# Mutants of a minibinder against flagellar protein FliT

The binder covered a helical surface of flagellar protein FliT from Paenibacillus, where aromatic and aliphatic side chains lie among charged groups, several of them basic. All structures and effects described here came from a prediction model, not from measurement, and real binding may differ.

Target sequence: MNRIQAMISERNDDYLDLLNYAIQLDDVQWQEEILESMRKLNASEETKQEWATTEDLWRQFDKINSRLTEIYYSIRASKDDADKQRLLEQMWELKMQRIDVSRQIKSETSNIEC

Starting binder, 72 residues: SGEEEKLFIRMLDEGFDYFLEFALKAGKKKPTPEDLAETLEESEKNFPDISEDDFEEFSEFLAMFFRFVRRH

In silico complex, binder last:
């Protein structure tokens, strides 16, 4: 069980205590409000978790693109072949990372569509 | 100018990606001089507005990268 699931479980327990109290008071309106709050909490936390994962992948993609742009300008500005070779090696690693991040993004998008 | 430099940067990014996909995607093959030549031809077709001087500079960078990949 990850930390987010544990936090949701603890909040649900608190709402269950309130629900028991609302039942003791025979307050049907309050019971319904508590149940609606529990449904919203669970849906919100799942949605936030999915958005955070996807947003993190897109942030990595943007970070890689920004670094590549810096390298391209540096390669052109370089006057030393050894420095150009070092920059091309960094470019190679970043391009491999970009391919990997792109694959993960496509996998997330395909899961959502299904 | 700024626009010419942006065009050159795009050619670097797309040309090297083309080379990597074409030359190295198989995983077992070393790139060949033919792979380098095809990348240069495709880049020239895709970037007709690039200057001769800038295209020659791109060619030099790609040749350096080609030698790097063959060694490693």
């Amino acid at each position: 069980m990850n930390r987010i699931q544990a936090m949701i479980s603890e909040r649900n327990d608190d709402y269950l205590d309130l629900l028991n109290y609302a039942i003791q008071l025979d307050d049907v309106q309050w019971q319904e409000e508590i149940l609606e709050s529990m449904r919203k909490l669970n849906a919100s936390e799942e949605t936030k978790q999915e958005w955070a994962t996807t947003e993190d992948l897109w942030r990595q993609f943007d970070k890689i693109n920004s670094r590549l742009t810096e390298i391209y300008y540096s390669i052109r500005a370089s006057k030393d072949d050894a420095d150009k070779q070092r920059l091309l090696e960094q470019m190679w690693e970043l391009k491999m990372q970009r391919i990997d991040v792109s694959r993960q993004i496509k996998s997330e998008t395909s899961n959502i569509e299904c | 100018s700024g626009e010419e430099e942006k065009l050159f940067i795009r050619m670097l990014d797309e040309g090297f990606d083309y080379f990597l996909e074409f030359a190295l995607k198989a995983g077992k093959k070393k790139p060949t001089p033919e792979d380098l030549a095809e990348t240069l031809e495709e880049s020239e077709k895709n970037f007709p507005d690039i200057s001769e001087d800038d295209f020659e500079e791109f060619s030099e960078f790609l040749a350096m990268f080609f030698r790097f990949v063959r060694r490693h």

In the binder's first helix, Ile9 and Leu12 lay against target Tyr72, Asp13 and Asp17 paired with target Lys95 and Arg98, and Leu20 reached target Trp92. In its third helix, Asp54 and Glu57 paired with target Arg76, while Phe61, Met64, Phe65 and Phe68 covered the target from Ile75 to Trp92. This design was the first running best.

## p.Glu57Asp

The mutation p.Glu57Asp left the binder's predicted hold on the target about as it was. Binder Glu57 had formed a salt bridge with target Arg76, which the shorter aspartate lost. Binder Asp54 paired with the same arginine, perhaps making a second bridge dispensable. Glu57 stayed.

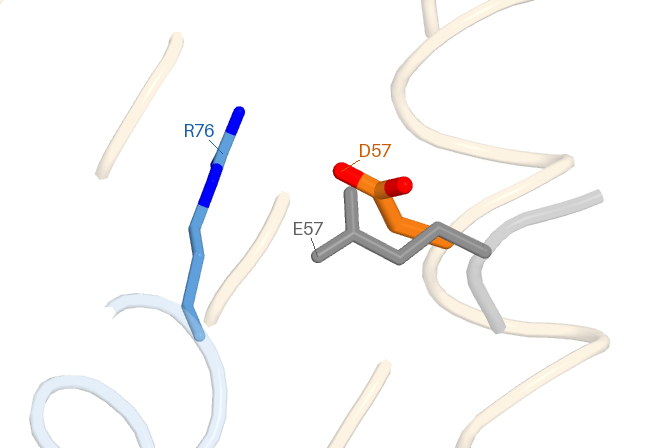
Binder p.Glu57Asp beside target Arg76, with the old side chain gray, the new one orange and the target residue blue. Only one of the repeated predictions is pictured each time, with dashes for its possible hydrogen bonds; the discussion ignores those that don't recur across predictions.

## p.Ala23Trp

Judged against the running best, the p.Ala23Trp mutant's modelled hold was firmer. Alanine in the first helix had made no lasting contact, whereas tryptophan rested against target Trp92, and binder Asp17 gained packing against target Lys95. The large ring probably spanned a gap that a methyl group could not. This mutant became the running best.

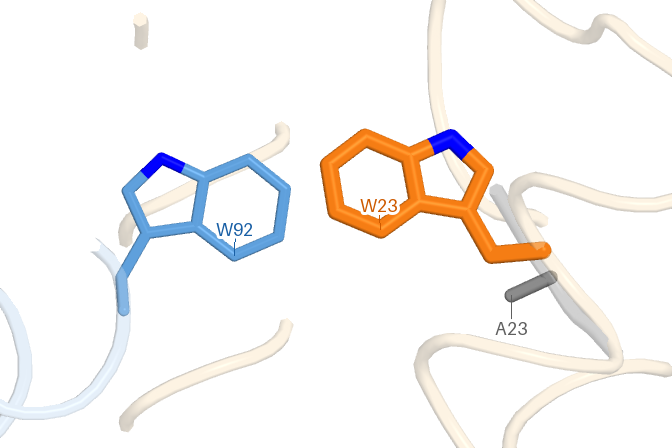
Binder p.Ala23Trp beside target Trp92.

## p.Glu5Trp + p.Leu24Val

The computed effect of p.Glu5Trp + p.Leu24Val on binding was strongly unfavorable. Binder Glu5 had touched target Tyr73, and binder Leu24 target Met96. The mutant could not be placed reliably on the target, so the added bulk at one site and the shorter reach at the other both remained suspects. Neither mutation was kept.

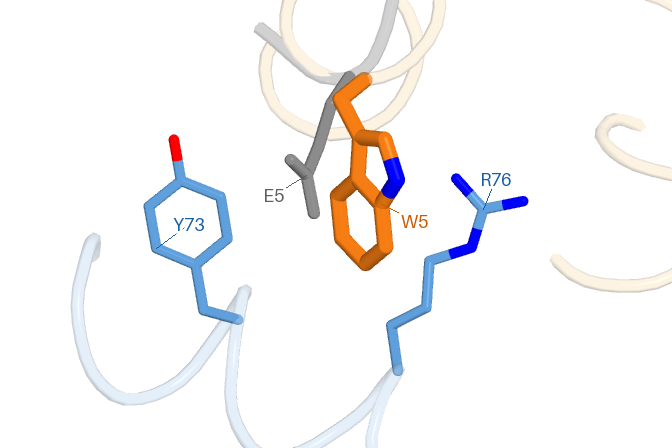
Binder p.Glu5Trp with target Tyr73 and Arg76.

## p.Asp13Glu

For p.Asp13Glu, the call on predicted binding was worse. Glutamate retained the hydrogen bond and packing with target Tyr72 and the salt bridges to Lys95 and Arg98. However, the backbone hydrogen bond to target Lys95 disappeared, as did binder Asp17's packing on that lysine. With charge unchanged, the extra methylene seemed to fit poorly, and Asp13 stayed.

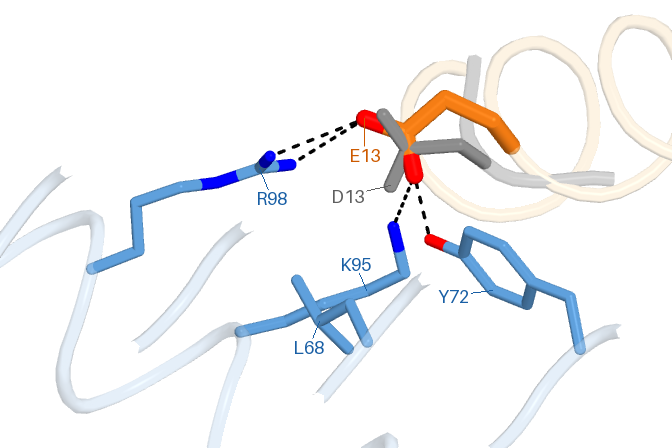
Binder p.Asp13Glu among target Leu68, Tyr72, Lys95 and Arg98.

## p.Met64His

Set against the running best, p.Met64His showed inferior predicted binding. Methionine had lain against target Asp81, Lys84 and Leu88. The binder now shifted, with histidine touching target Trp58 and hydrogen-bonding to target Asp62. A flexible, nonpolar chain probably suited the original site better than a polar ring. Met64 was retained.

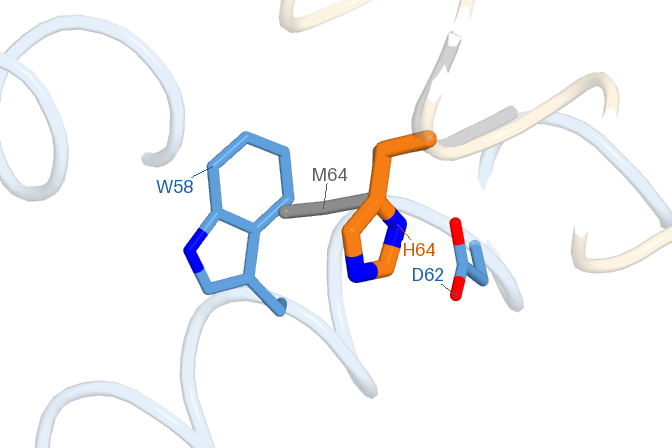
Binder p.Met64His near target Trp58 and Asp62, with the old binder laid onto the new pose.

## p.Glu5Tyr

The binder bearing p.Glu5Tyr was predicted to engage the target less tightly than the running best. Tyrosine preserved glutamate's contact with target Tyr73 and added one with target Arg76, so the contacts did not explain the loss. Removing a negative charge near that arginine may have mattered. Glu5 stayed.

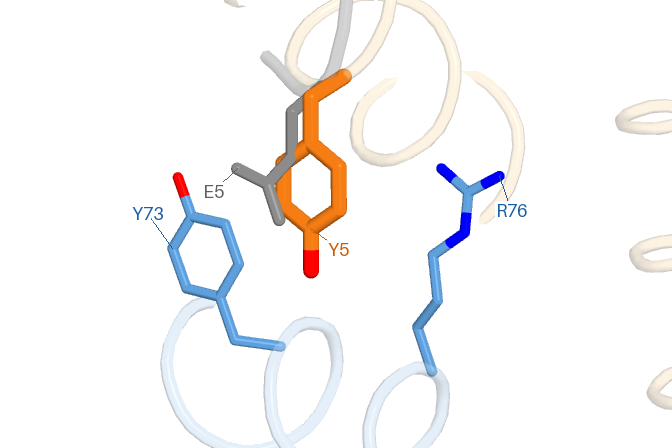
Binder p.Glu5Tyr with target Tyr73 and Arg76.

## p.Phe68Arg

The mutation p.Phe68Arg left the modelled hold far looser than that of the running best. Phenylalanine had rested on target Gln85 and Glu89; with arginine, no dependable arrangement of the complex emerged. Despite the nearby acid, this position appeared to need nonpolar packing. The mutation was dropped.

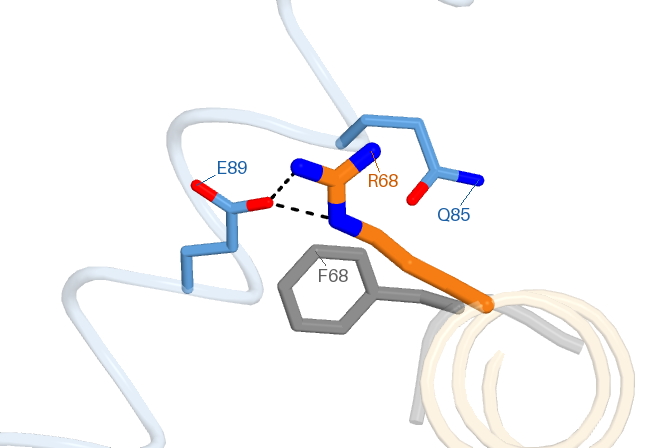
Binder p.Phe68Arg with target Gln85 and Glu89.

## p.Phe61Leu + p.Phe68Ile

Judged against the running best, p.Phe61Leu + p.Phe68Ile had a firmer predicted hold. Binder Phe61 had touched target Ile75, Arg76 and Lys84, of which leucine kept only Ile75. At binder position 68, contact moved from target Gln85 and Glu89 to Leu88, Glu89 and Trp92. Smaller aliphatic chains may have seated the third helix better on this largely hydrophobic patch, though neither mutation was tested alone. Both were carried forward.

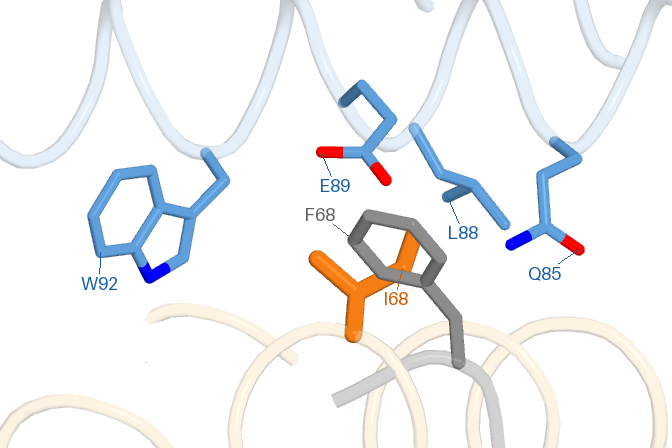
Binder p.Phe68Ile among target Gln85, Leu88, Glu89 and Trp92.

## p.Glu44Arg

The computed effect of p.Glu44Arg on binding was essentially null. Neither side chain made lasting contact from this site in the second helix, which probably explained why reversing the charge was tolerated. Binder Leu24 gained contact with target Ile99, to no evident benefit. The running best stood.

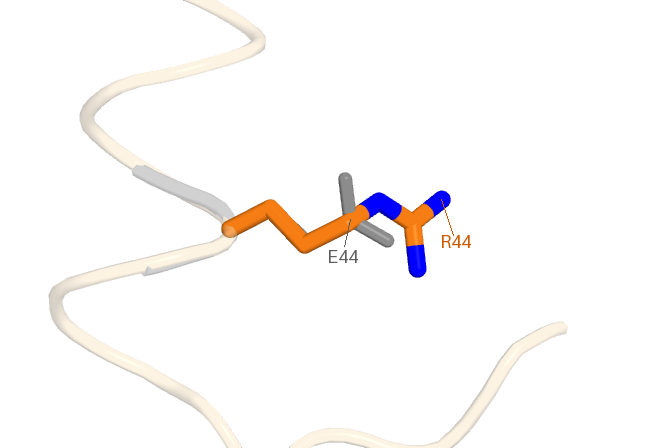
Binder p.Glu44Arg, with the old binder laid onto the new pose and no target residue close enough to draw.

## p.Phe16Gln

For p.Phe16Gln, the call on predicted binding was no clear difference. Glutamine gave up the ring's contact with target Leu88, kept Met91 and Lys95, and added a hydrogen bond to that lysine. Elsewhere, binder Trp23 and Glu57 gained packing while Met64 and Phe65 lost some. The trades seemed to cancel, and Phe16 stayed.

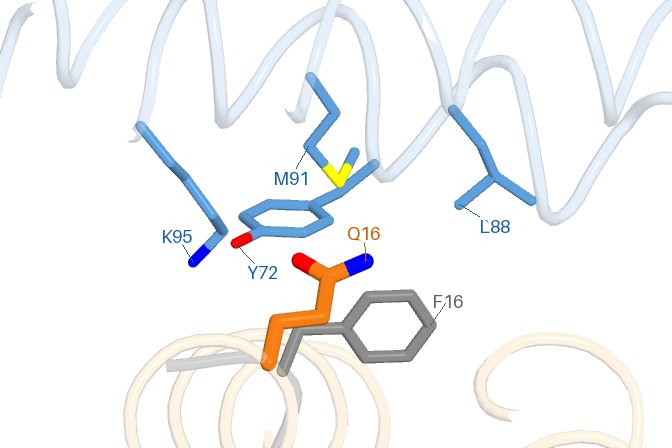
Binder p.Phe16Gln among target Tyr72, Leu88, Met91 and Lys95.

## p.Leu20Arg

Set against the running best, p.Leu20Arg showed far inferior modelled binding. Leucine had lain against target Trp92 and Lys95, while arginine kept only Trp92. The binder shifted, and its Phe65 lost target Met91. A positive charge beside target Lys95 probably brought repulsion where there had been nonpolar packing. Leu20 was retained.

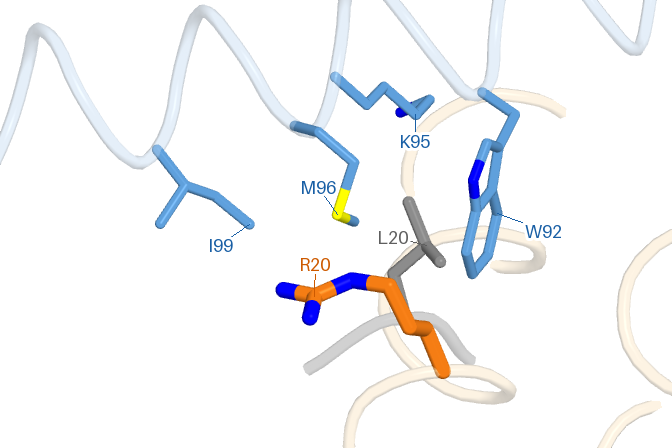
Binder p.Leu20Arg among target Trp92, Lys95, Met96 and Ile99.

## p.Phe65Trp

The binder bearing p.Phe65Trp was expected to engage the target about as tightly as the running best. The larger ring kept target Met91 and Trp92 and exchanged Leu88 for Lys95. Binder Ile9 gained target Arg76, but binder Asp13 lost its backbone hydrogen bond and binder Met64 lost target Asp81. The bulk apparently just redistributed contacts, and Phe65 stayed.

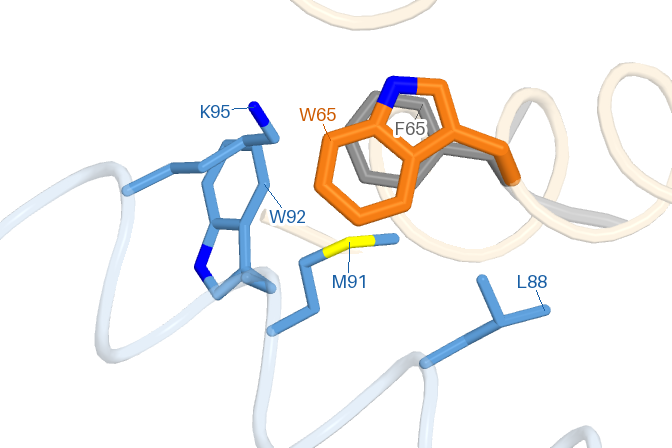
Binder p.Phe65Trp with target Leu88, Met91, Trp92 and Lys95, the old binder laid onto the new pose.

## p.Asp17Ile

The mutation p.Asp17Ile left the predicted hold looser than that of the running best. Aspartate had formed salt bridges with target Lys95 and Arg98, which isoleucine only grazed. Lost charge pairing was the likely cost, and Asp17 was retained.

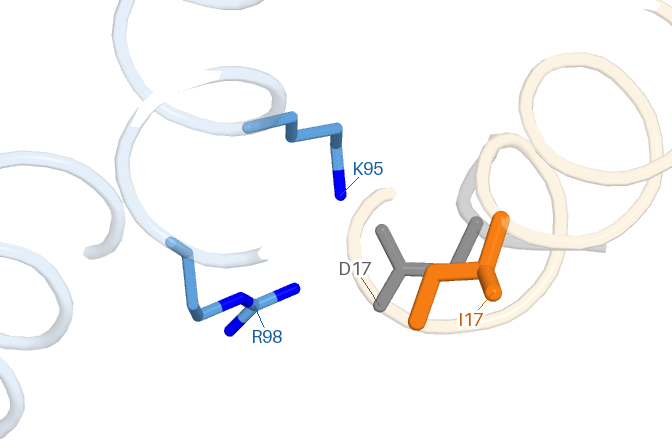
Binder p.Asp17Ile with target Lys95 and Arg98.

## p.Arg71Asn

Judged against the running best, the p.Arg71Asn mutant's computed hold was firmer. Arginine, at the end of the third helix, had formed a salt bridge with target Glu89, whereas asparagine made no persistent contact. The contacts did not account for the gain. The mutation joined the running best.

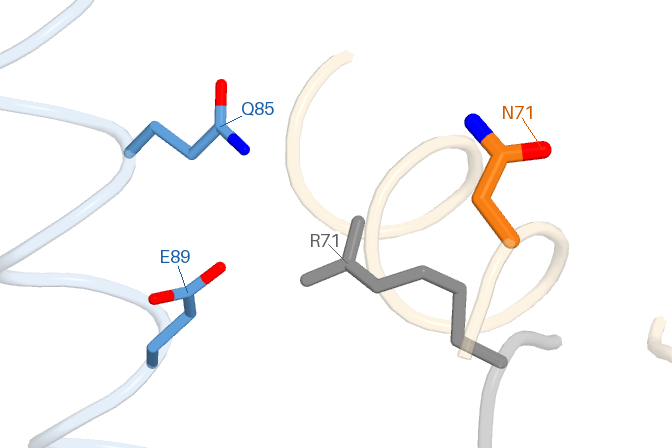
Binder p.Arg71Asn with target Gln85 and Glu89.

## p.Ile9Arg

The predicted effect of p.Ile9Arg on binding was roughly null. Like isoleucine, arginine lay against target Tyr72 and Tyr73, and it added a hydrogen bond to Tyr73. Its aliphatic stem may have replaced the old packing, while the new bond brought no evident gain. Ile9 stayed.

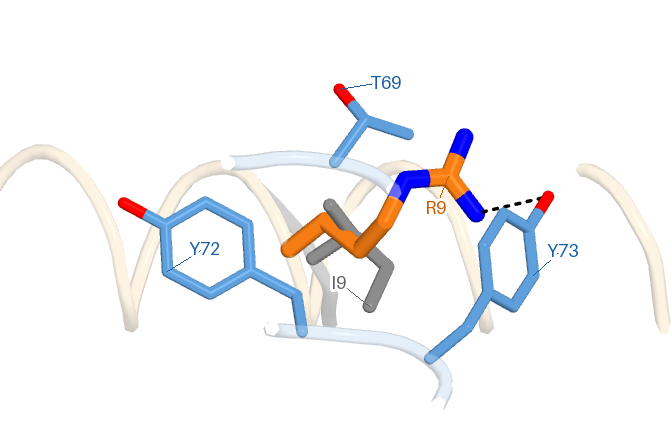
Binder p.Ile9Arg with target Thr69, Tyr72 and Tyr73.

## p.Asn71Lys

For p.Asn71Lys, the call on modelled binding was worse. Lysine restored the salt bridge to target Glu89, and binder Leu61 gained target Lys84, but binder Leu24 and Ile68 lost target Met96 and Gln85, respectively. Both basic residues had now trailed asparagine here, suggesting that this bridge came at a cost to the wider fit. Asn71 was retained.

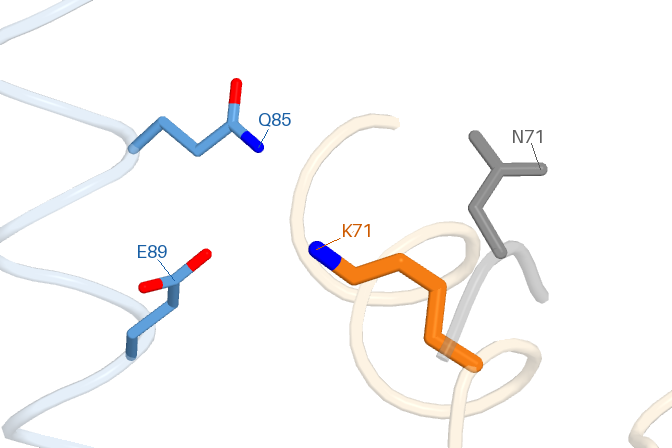
Binder p.Asn71Lys with target Gln85 and Glu89.

## p.Glu5Arg

Set against the running best, p.Glu5Arg was practically indistinguishable in predicted binding. Arginine touched target Tyr73 as glutamate had. Tolerance of either charge argued against lost charge as the trouble with tyrosine, and pointed instead to a preference for flexible chains over rings. Glu5 stayed.

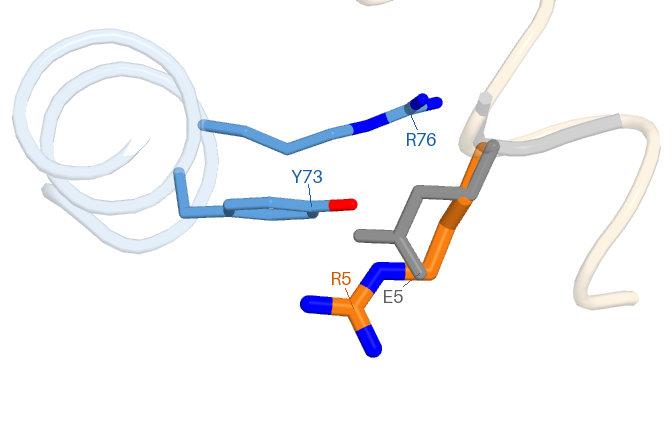
Binder p.Glu5Arg with target Tyr73 and Arg76.

## p.Asp17Phe + p.Glu57Val

The binder bearing p.Asp17Phe + p.Glu57Val was predicted to engage the target far less tightly than the running best. The mutations removed acids that had paired with target Lys95 and Arg98 and with target Arg76, respectively, and no reliable complex was obtained. Losing charge pairing on both helices was a plausible cause, but the two contributions could not be separated. Neither was kept.

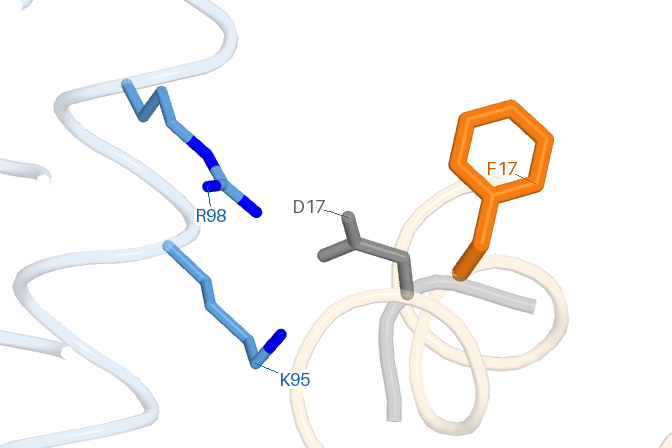
Binder p.Asp17Phe with target Lys95 and Arg98.

## p.Phe22Leu

The mutation p.Phe22Leu left the predicted hold tighter than that of the running best. Neither side chain made lasting contact with the target, and binder Leu24 lost its contact with target Met96, so the interface offered no explanation. The first helix may have settled differently within the binder. The mutation was carried forward.

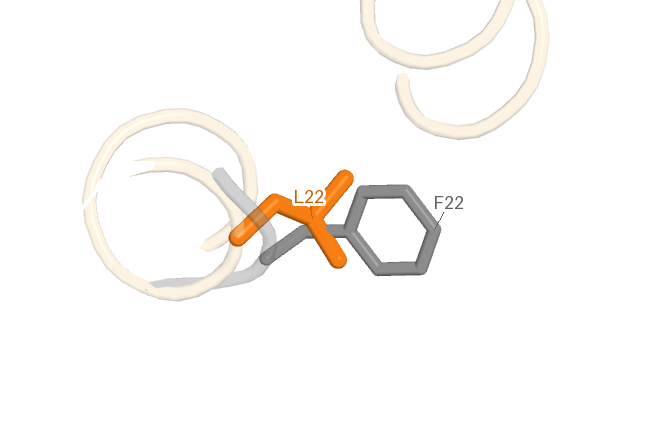
Binder p.Phe22Leu, with no target residue close enough to draw.

## The resulting design and the target's preferences

The overall best carried p.Phe22Leu + p.Ala23Trp + p.Phe61Leu + p.Phe68Ile + p.Arg71Asn. Its predicted binding was far better than that of the starting design, and its interface was modelled with confidence.

Final sequence: SGEEEKLFIRMLDEGFDYFLELWLKAGKKKPTPEDLAETLEESEKNFPDISEDDFEEFSELLAMFFRIVRNH

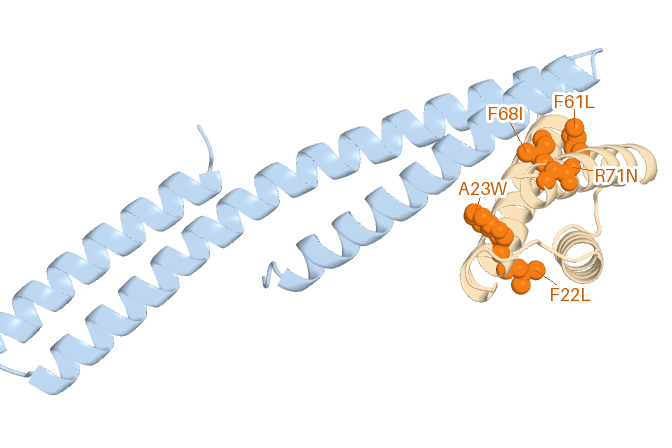
The whole final complex, with the target pale blue, the binder pale orange and side chains that differ from the start as orange spheres.

The predictions favored aspartates at binder positions 13 and 17, facing target Lys95 and Arg98; at 13, even the longer glutamate fell short. They also favored hydrophobic cover around target Leu88 and Trp92, supplied by binder Leu20, Trp23, Met64 and an aromatic residue at 65, along with Leu61 and Ile68 as a pair on the third helix. Binder Leu22 and Asn71 were preferred without any lasting target contact.

Binder positions 9, 16, 44 and 57 each tolerated a polar or charged replacement, and position 5 accepted either charge. The changes to avoid in the binder, by these predictions, were arginine at 20 or 68, a basic residue at 71, histidine at 64, a nonpolar residue at 17 and probably an aromatic ring at 5.